# Strand Pairing and Side Chains: A Minibinder Against a *Pirellulaceae* Acetyltransferase

The target is an acetyltransferase from *Pirellulaceae*.

Target sequence: MMARQHCHMVNTTEPRAAKLRCSILKELFGSGGDSVWLEPPFRCDNGTNIYLGEKVYFNFDCVILDVCEVRIGNKVFIAPGVHIYAATHPLDAN

Starting minibinder: GRKSRRAEFPLRGRRYRVEVSIDYDPRRDIATVDFALYDLSSGDRPLASGRLLVMDFRENIDSVAYVLSSNPRVRRRFRRLVEEILAEQ

Predicted starting complex, target first:
């Protein structure tokens, strides 16, 4: 529920509103939201199961289905259209 | 230059494929990493796929492996492929 609202807020910001997006993202992720930069659109299930290292950058059209834990390390620049489905697959059931 | 590896393996009664392609700059320790994880026992859509630019690459290999999967066996296969690519440098 909260992730859908935060993603909606991020995804409807004006293109130049990067600082507003940053403030919303501080509340979305399980960790690392203080140093993340993100270009919308972005979609995730929970957000709080996504743990970021320092200085992670997301380009547009990324989707992370974080029903299970997802971790991204430091100084990773994520290209447009990265998809991670940690939600409904047998690998992630354990 | 860009180097690629892939591995197919069974896990819990299903078959998977990890693909990785890396363009590594050893002078700067920066890599562009293309990755994909497939469940070969199901459709064509990868479970995880994309492209990353990773700085301080050698110390962040494990962190990149987590992008692929939360499953430690999958991450070990990915790490092995990365190490094989880097050994060619």
């Amino acid at each position: 529920m909260m992730a859908r609202q935060h993603c909606h807020m991020v995804n409807t910001t004006e293109p130049r509103a990067a600082k507003l997006r940053c403030s919303i993202l501080k509340e979305l992720f399980g960790s690392g939201g203080d140093s993340v930069w993100l270009e919308p659109p972005f979609r995730c299930d929970n957000g709080t199961n996504i743990y970021l290292g320092e200085k992670v950058y997301f380009n547009f059209d990324c989707v992370i289905l974080d029903v299970c834990e997802v971790r991204i390390g430091n100084k990773v620049f994520i290209a447009p259209g990265v998809h991670i489905y940690a939600a409904t697959h047998p690998l992630d059931a354990n | 230059g860009r180097k690629s590896r892939r591995a197919e393996f069974p896990l819990r009664g299903r078959r998977y494929r990890v693909e990785v392609s890396i363009d590594y700059d050893p002078r700067r320790d920066i890599a562009t990493v293309d990755f994909a994880l497939y469940d070969l026992s199901s459709g064509d859509r990868p479970l995880a796929s994309g492209r990353l630019l990773v700085m301080d690459f050698r110390e962040n290999i494990d962190s990149v492996a987590y992008v692929l999967s939360s499953n430690p066996r999958v991450r070990r296969r990915f790490r092995r492929l990365v190490e094989e690519i880097l050994a060619e440098q």

All structures and binding outcomes here are computed from predicted interfaces; none has been measured.

## Strand 4 alongside F77 and H83

The starting design is the current lead. Its L53, on strand 4, pairs backbone to backbone with the target's F77 and rests its side chain there; P46, on the same strand, lies only loosely near the target's Y85. What follows from P to V at position 46 with L to M at position 53?

The variant is predicted to improve binding and becomes the current lead. M53 keeps both contacts with F77, and V46 is no closer to Y85. Elsewhere, the binder's S63 gains hydrogen bonds to G73 and N74, while Y16 and D39 lose H89. Valine may suit a strand better than proline, which has no backbone NH to offer, but the two edits are not separated.

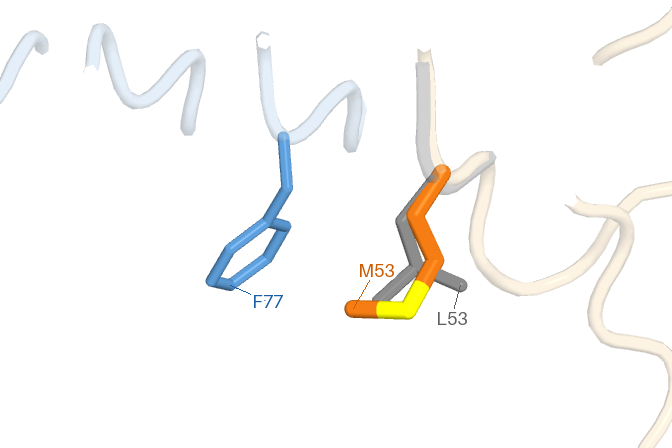
Close-up of L to M at position 53 beside the target's F77, with the old side chain gray, the new one orange and the target's residues blue. These views use one predicted model apiece and draw its polar contacts as dashes; the text follows the consensus of the predictions, so the two can differ.

Now take S to L at position 49, M to L at position 53 and Y to W at position 66. S49 pairs through its backbone with the target's H83, M53 both pairs with and packs against F77, and Y66, in a loop, lies against R71. Does this trio help?

It underperforms in silico, and the current lead stays. All three new residues keep the contacts of the old ones. The losses are elsewhere: A48 leaves I84, D56 no longer packs against K75, and S63 gives up its backbone bond with G73. The contacts do not show which edit is responsible.

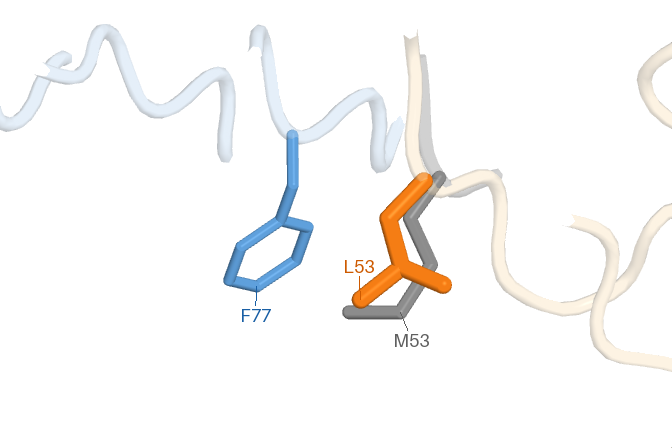
Close-up of M to L at position 53, with the target's F77.

Suppose Y66 is left alone, and only S to L at position 49 and M to L at position 53 are made, with the same H83 and F77 pairings at stake. How does the pair fare?

This variant, too, is predicted to weaken binding, so the current lead is unchanged. Both backbone pairings survive, while A48 again loses I84 and S63 loses its bond with G73. Tryptophan at 66 is therefore not needed to explain a loss, though the cost cannot be assigned to either remaining edit.

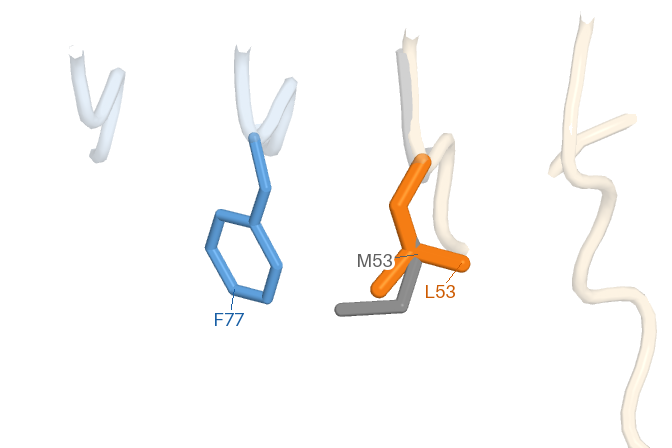
Close-up of M to L at position 53 in the two-edit variant, with the target's F77.

S to L at position 49 can also be combined with A to V at position 7 and L to M at position 37. A7, on strand 1, has no lasting target contact; L37, on strand 3, only grazes L91; S49 pairs with H83. What does this combination do?

It is predicted to strengthen binding and is carried forward as the current lead. M37 now packs against L91, V7 still touches nothing, and L49 keeps the backbone pairing. D56 and S63 each lose a contact. Methionine's longer, flexible side chain plausibly reaches L91 better than leucine's, but the gain belongs to the trio.

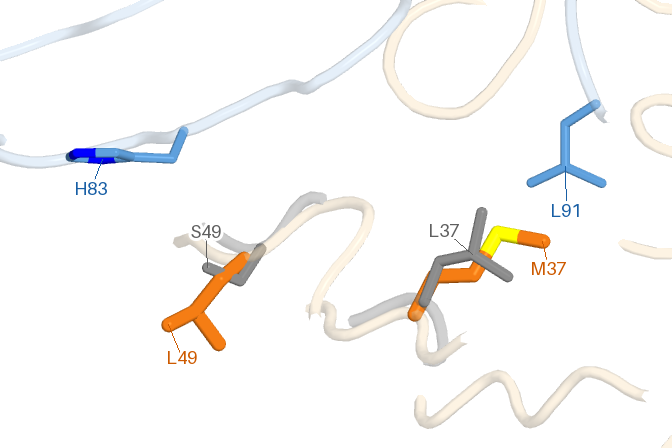
Close-up of S to L at position 49 and L to M at position 37, with the target's H83 and L91.

Next come M to V at position 53 and V to E at position 54. M53 pairs through its backbone with F77, while V54 sits lightly beside N74, K75 and V76. Does a charge near K75 pay?

The complex is predicted to be strongly destabilized, and the edits are dropped. V53 keeps its backbone bond, but E54 forms no salt bridge with K75. N60 loses its hydrogen bond to N74, and S63 loses contacts with G73 and N74. An unpaired glutamate may be a poor exchange for a hydrophobic valine, though V53 could share the blame.

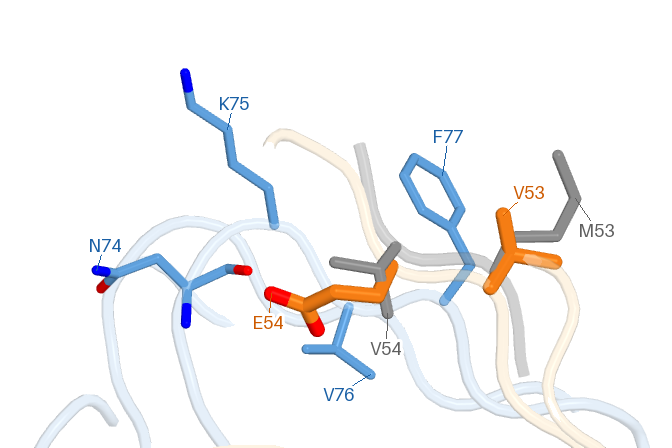
Close-up of M to V at position 53 and V to E at position 54, with the target's N74, K75, V76 and F77.

## From the K75 salt bridge to the P90 edge

Three edits now fall across the interface: R to Y at position 12, L to M at position 47 and D to G at position 56. The side chain of R12 bonds to the backbone of the target's N94, L47 pairs with Y85, and D56 forms a salt bridge with K75. Can the complex absorb all three?

Binding is predicted to be greatly impaired; the current lead holds. Y12 packs against A93 instead, and M47 keeps its pairing, but G56 has no lasting contact. Glycine has no side chain with which to answer K75's positive charge, a likely part of the loss, although the other edits are not ruled out.

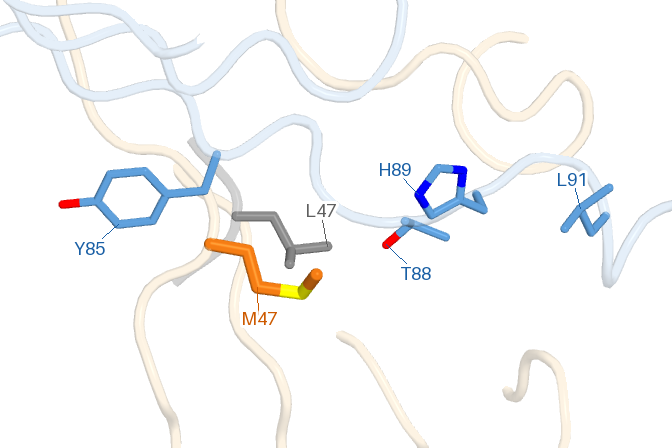
Close-up of L to M at position 47, with the target's Y85, T88, H89 and L91.

Consider L to S at position 49 with N to I at position 71. L49 pairs with H83 through its backbone; N71, in the loop before helix 1, is only loosely near P90, L91 and D92. Which way does this go?

It outperforms the current lead in silico and replaces it. S49 retains the pairing, I71 packs against P90, and neighboring S70 gains contacts with D92, including a bond to its backbone. M55 gives up its packing on K75. A hydrophobic isoleucine probably suits proline better than asparagine does, but the serine arrives with it.

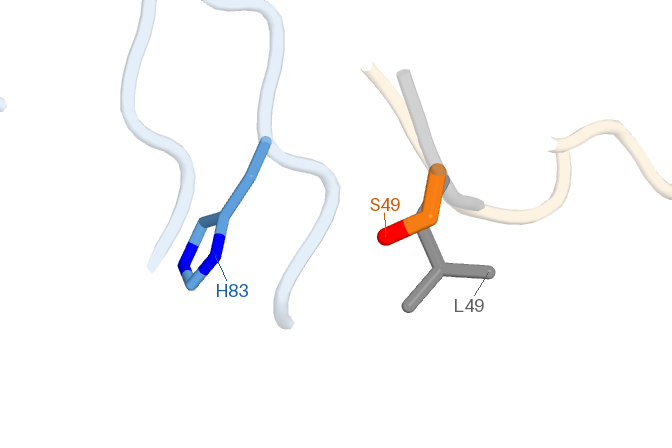
Close-up of L to S at position 49, with the target's H83.

With S49 and I71 in place, what happens if S goes to L at position 49 and M to L at position 53? The old residues pair with H83 and F77 through their backbones.

The variant is predicted to weaken binding, and the current lead remains. Both pairings are intact and no other contact changes, so the contacts offer no explanation.

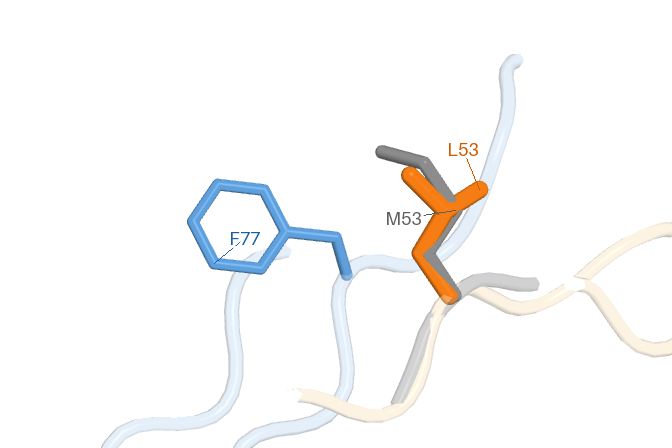
Close-up of M to L at position 53 in the later background, with the target's F77.

Keep S49 this time, and combine M to L at position 53 with R to E at position 73. M53 pairs with F77, while R73, on helix 1, has no lasting target contact. Is the answer different?

The complex is predicted to be stabilized, and this variant becomes the current lead. L53 keeps its pairing and E73 still touches nothing, but the binder shifts on the target: R12 now packs on L91, M55 on K75 and V67 on R71, while M37 leaves L91. Leucine at 53 is evidently compatible with a gain. The shift itself may matter most, and neither edit can claim it.

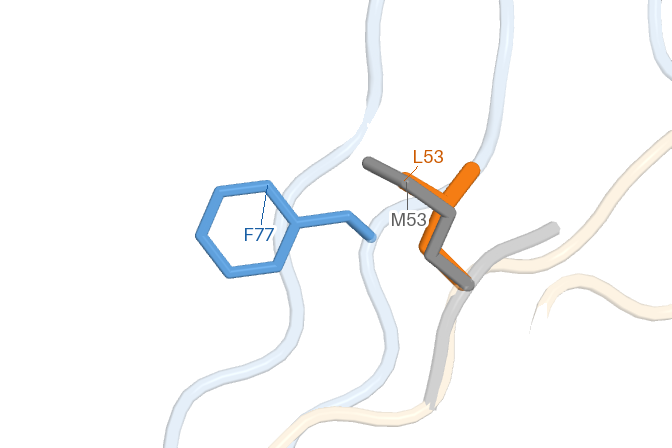
Close-up of M to L at position 53 in the variant that also carries the edit at 73, with the target's F77.

## Strand 4 and the loop from Y66 to S70

In this new pose, S49 still pairs with H83 and Y66 lies lightly among R71, I72, G73 and V76. What do S to A at position 49 and Y to H at position 66 bring?

They are predicted to impair binding badly, so neither is kept. Yet A49 keeps its pairing and adds packing on H83, and H66 packs on R71. Against this, V67 leaves R71, and S70 leaves C68 and A86. Losing serine's polar hydroxyl near H83 may contribute, but the pair leaves that open.

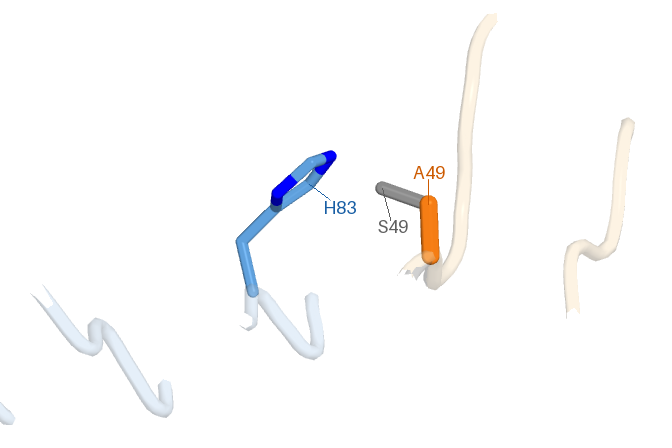
Close-up of S to A at position 49, with the target's H83.

Three more edits: Y to M at position 16, L to V at position 53 and V to M at position 67. Y16, on strand 2, has no lasting contact; L53 pairs with F77; V67 packs on E69 and R71 and pairs with R71. Does a longer side chain at 67 help?

The variant underperforms by a wide margin, leaving the current lead in place. M67 keeps the backbone bond but packs on I72, I78 and I84 instead, and S70 loses C68, A86 and its bond to the backbone of A87. The larger side chain may disturb this close-fitting loop, though V53 and M16 are also present.

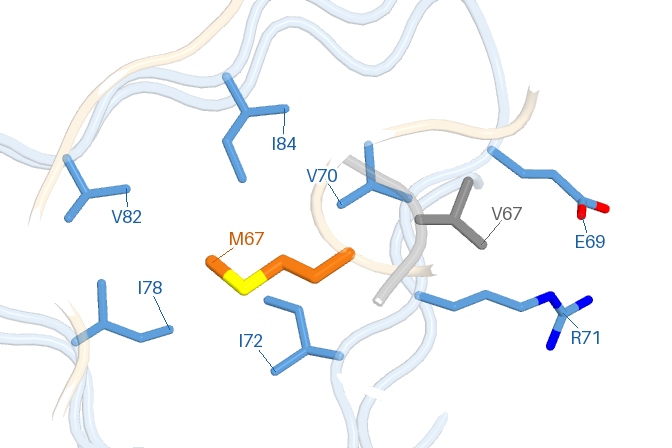
Close-up of V to M at position 67, with the target's E69, V70, R71, I72, I78, V82 and I84.

What of R to L at position 12 and M to E at position 55? R12 packs on L91 and its side chain bonds to that residue's backbone. M55 pairs with K75 and packs on K75 and F77.

Predicted binding falls sharply, and both edits are set aside. L12 still packs on L91 and E55 keeps every M55 contact, but V67 loses R71 and S70 loses C68 and A87. Leucine's side chain cannot replace arginine's hydrogen bond, which may explain part of the drop.

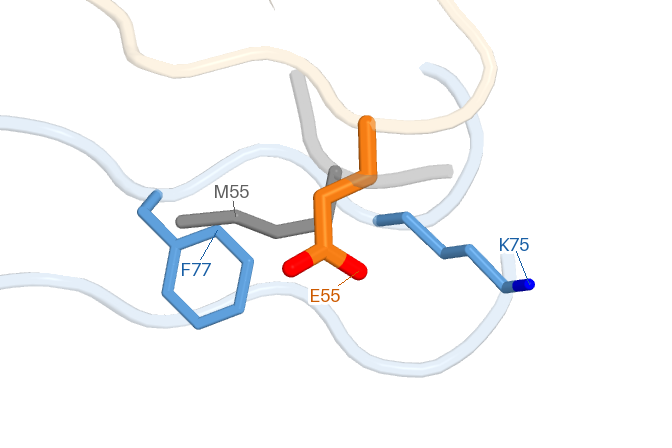
Close-up of M to E at position 55, with the target's K75 and F77.

Then L to I at position 53 and N to V at position 60. L53 pairs with F77; N60, in a loop, sits loosely near N74 and K75. Is a branched side chain welcome beside F77?

The complex is predicted to be much less stable, so the current lead stands. I53 even adds packing on F77, while V60 remains only near N74. A48 loses I84, V67 loses R71 and S70 loses C68. Valine lacks asparagine's polar group, a possible cost beside N74, but I53 may matter as well.

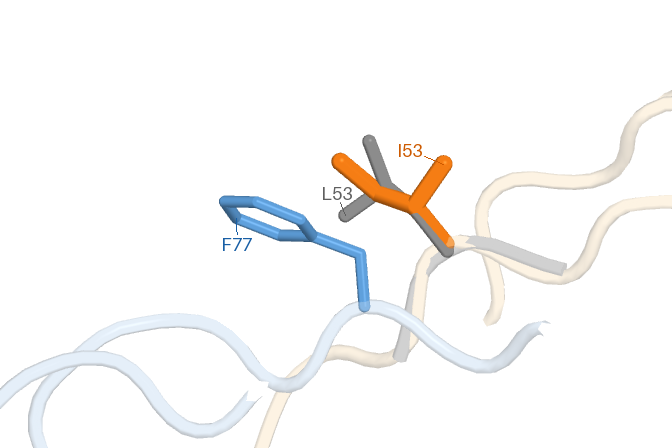
Close-up of L to I at position 53, with the target's F77.

## Strand 4 and its neighbors

Can the interface hold two tryptophans? The edits are Y to L at position 16, G to W at position 50 and V to W at position 54. Y16 has no lasting contact, G50 lies near V82, and V54 is close to N74, K75 and V76.

Binding is predicted to be severely weakened, and the current lead is retained. The model gives no reliable placement for this variant, so its new contacts cannot be read. Bulk at 50 and 54 is the likely difficulty, with the share of each unknown.

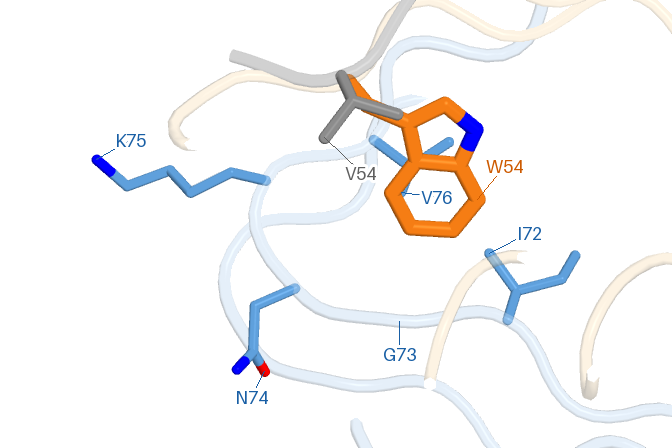
Close-up of V to W at position 54, laid onto the earlier design's pose, with the target's I72, G73, N74, K75 and V76.

How much do V to I at position 46 and Y to H at position 66 matter? V46 is loosely near Y85, and Y66 near R71, I72, G73 and V76.

Predicted binding is essentially unchanged, and the current lead stays. Both new residues sit as lightly as the old ones; L68 gains I84 and R12 loses its packing on L91. Since H66 is tolerated here, alanine at 49 becomes the likelier source of the earlier loss it shared with H66.

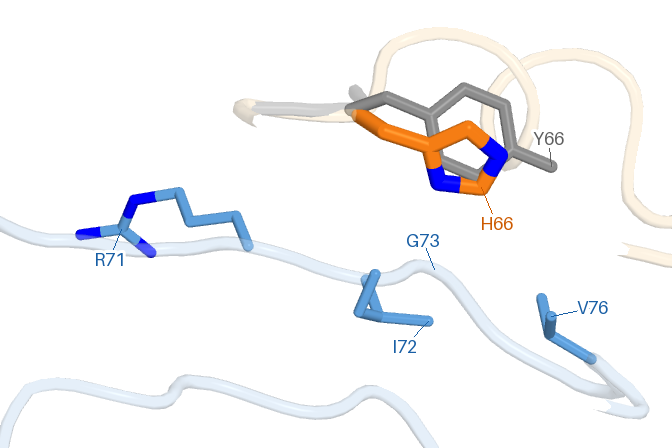
Close-up of Y to H at position 66, with the target's R71, I72, G73 and V76.

Finally, Y to L at position 16, L to V at position 47 and N to E at position 60. Y16 has no lasting contact, L47 pairs with Y85, and N60 is loosely near N74 and K75. Do they add anything?

They are predicted to destabilize the complex heavily and are not adopted. Each gains packing: L16 on P90, V47 on H89, E60 on N74. But M55 loses K75, V67 loses R71 and S70 loses C68. The added contacts may come at the expense of better ones, and no single edit can be blamed.

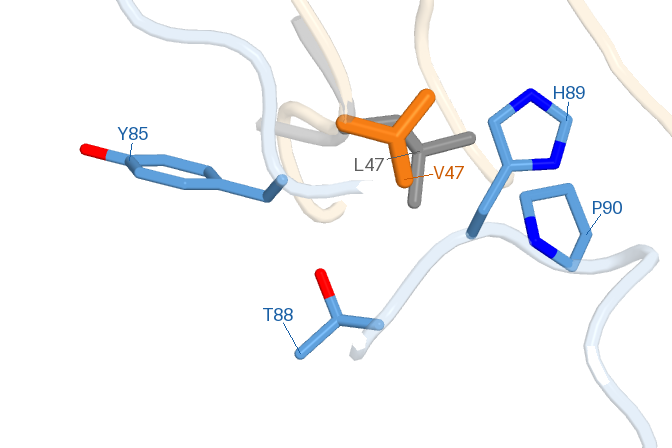
Close-up of L to V at position 47, with the target's Y85, T88, H89 and P90.

## The best design

The overall best is the variant that brought L53 and E73 together. It is predicted to bind far better than the starting design, from which it differs by V7, M37, V46, I71 and E73.

Final sequence: GRKSRRVEFPLRGRRYRVEVSIDYDPRRDIATVDFAMYDLSSGDRVLASGRLLVMDFRENIDSVAYVLSSIPEVRRRFRRLVEEILAEQ

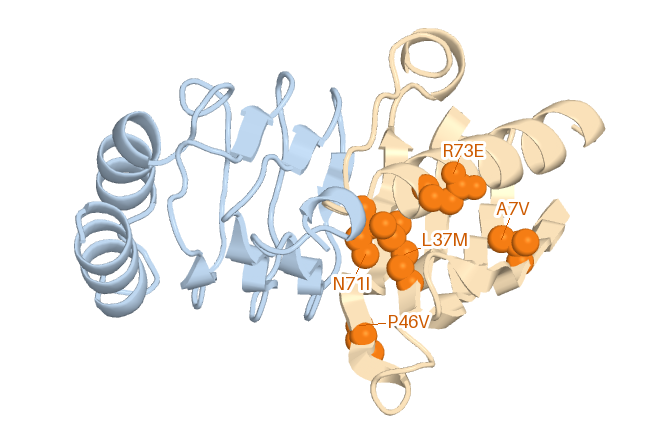
The whole final complex, target pale blue and binder pale orange, with side chains that differ from the start shown as orange spheres.

## What this target wants from a binder

The predictions favor a binder whose strand 4 pairs along the target from K75 to H83 and Y85, through positions 47, 49, 51, 53 and 55. Pairing alone is not enough, since many losing variants keep it.

At 53, leucine or methionine serves; valine and isoleucine appear only in large losses, always with other edits. At 49, serine looks safest: leucine gives mixed results and alanine is suspect. Keep 50 and 54 free of tryptophan, and 54 free of glutamate. An acid at 56 suits K75, and arginine at 12 suits the L91 edge, where a hydrophobic residue at 71 can meet P90.

Preserve the loop too. In the final pose, every large loss with a readable structure also loses V67's packing on R71 and S70's contact with C68. That is a pattern, not proof of cause, but it favors a compact valine at 67 and a small, polar serine at 70. Positions 46 and 66 seem more forgiving. Judge an edit by what the whole interface keeps, not by the contact it adds.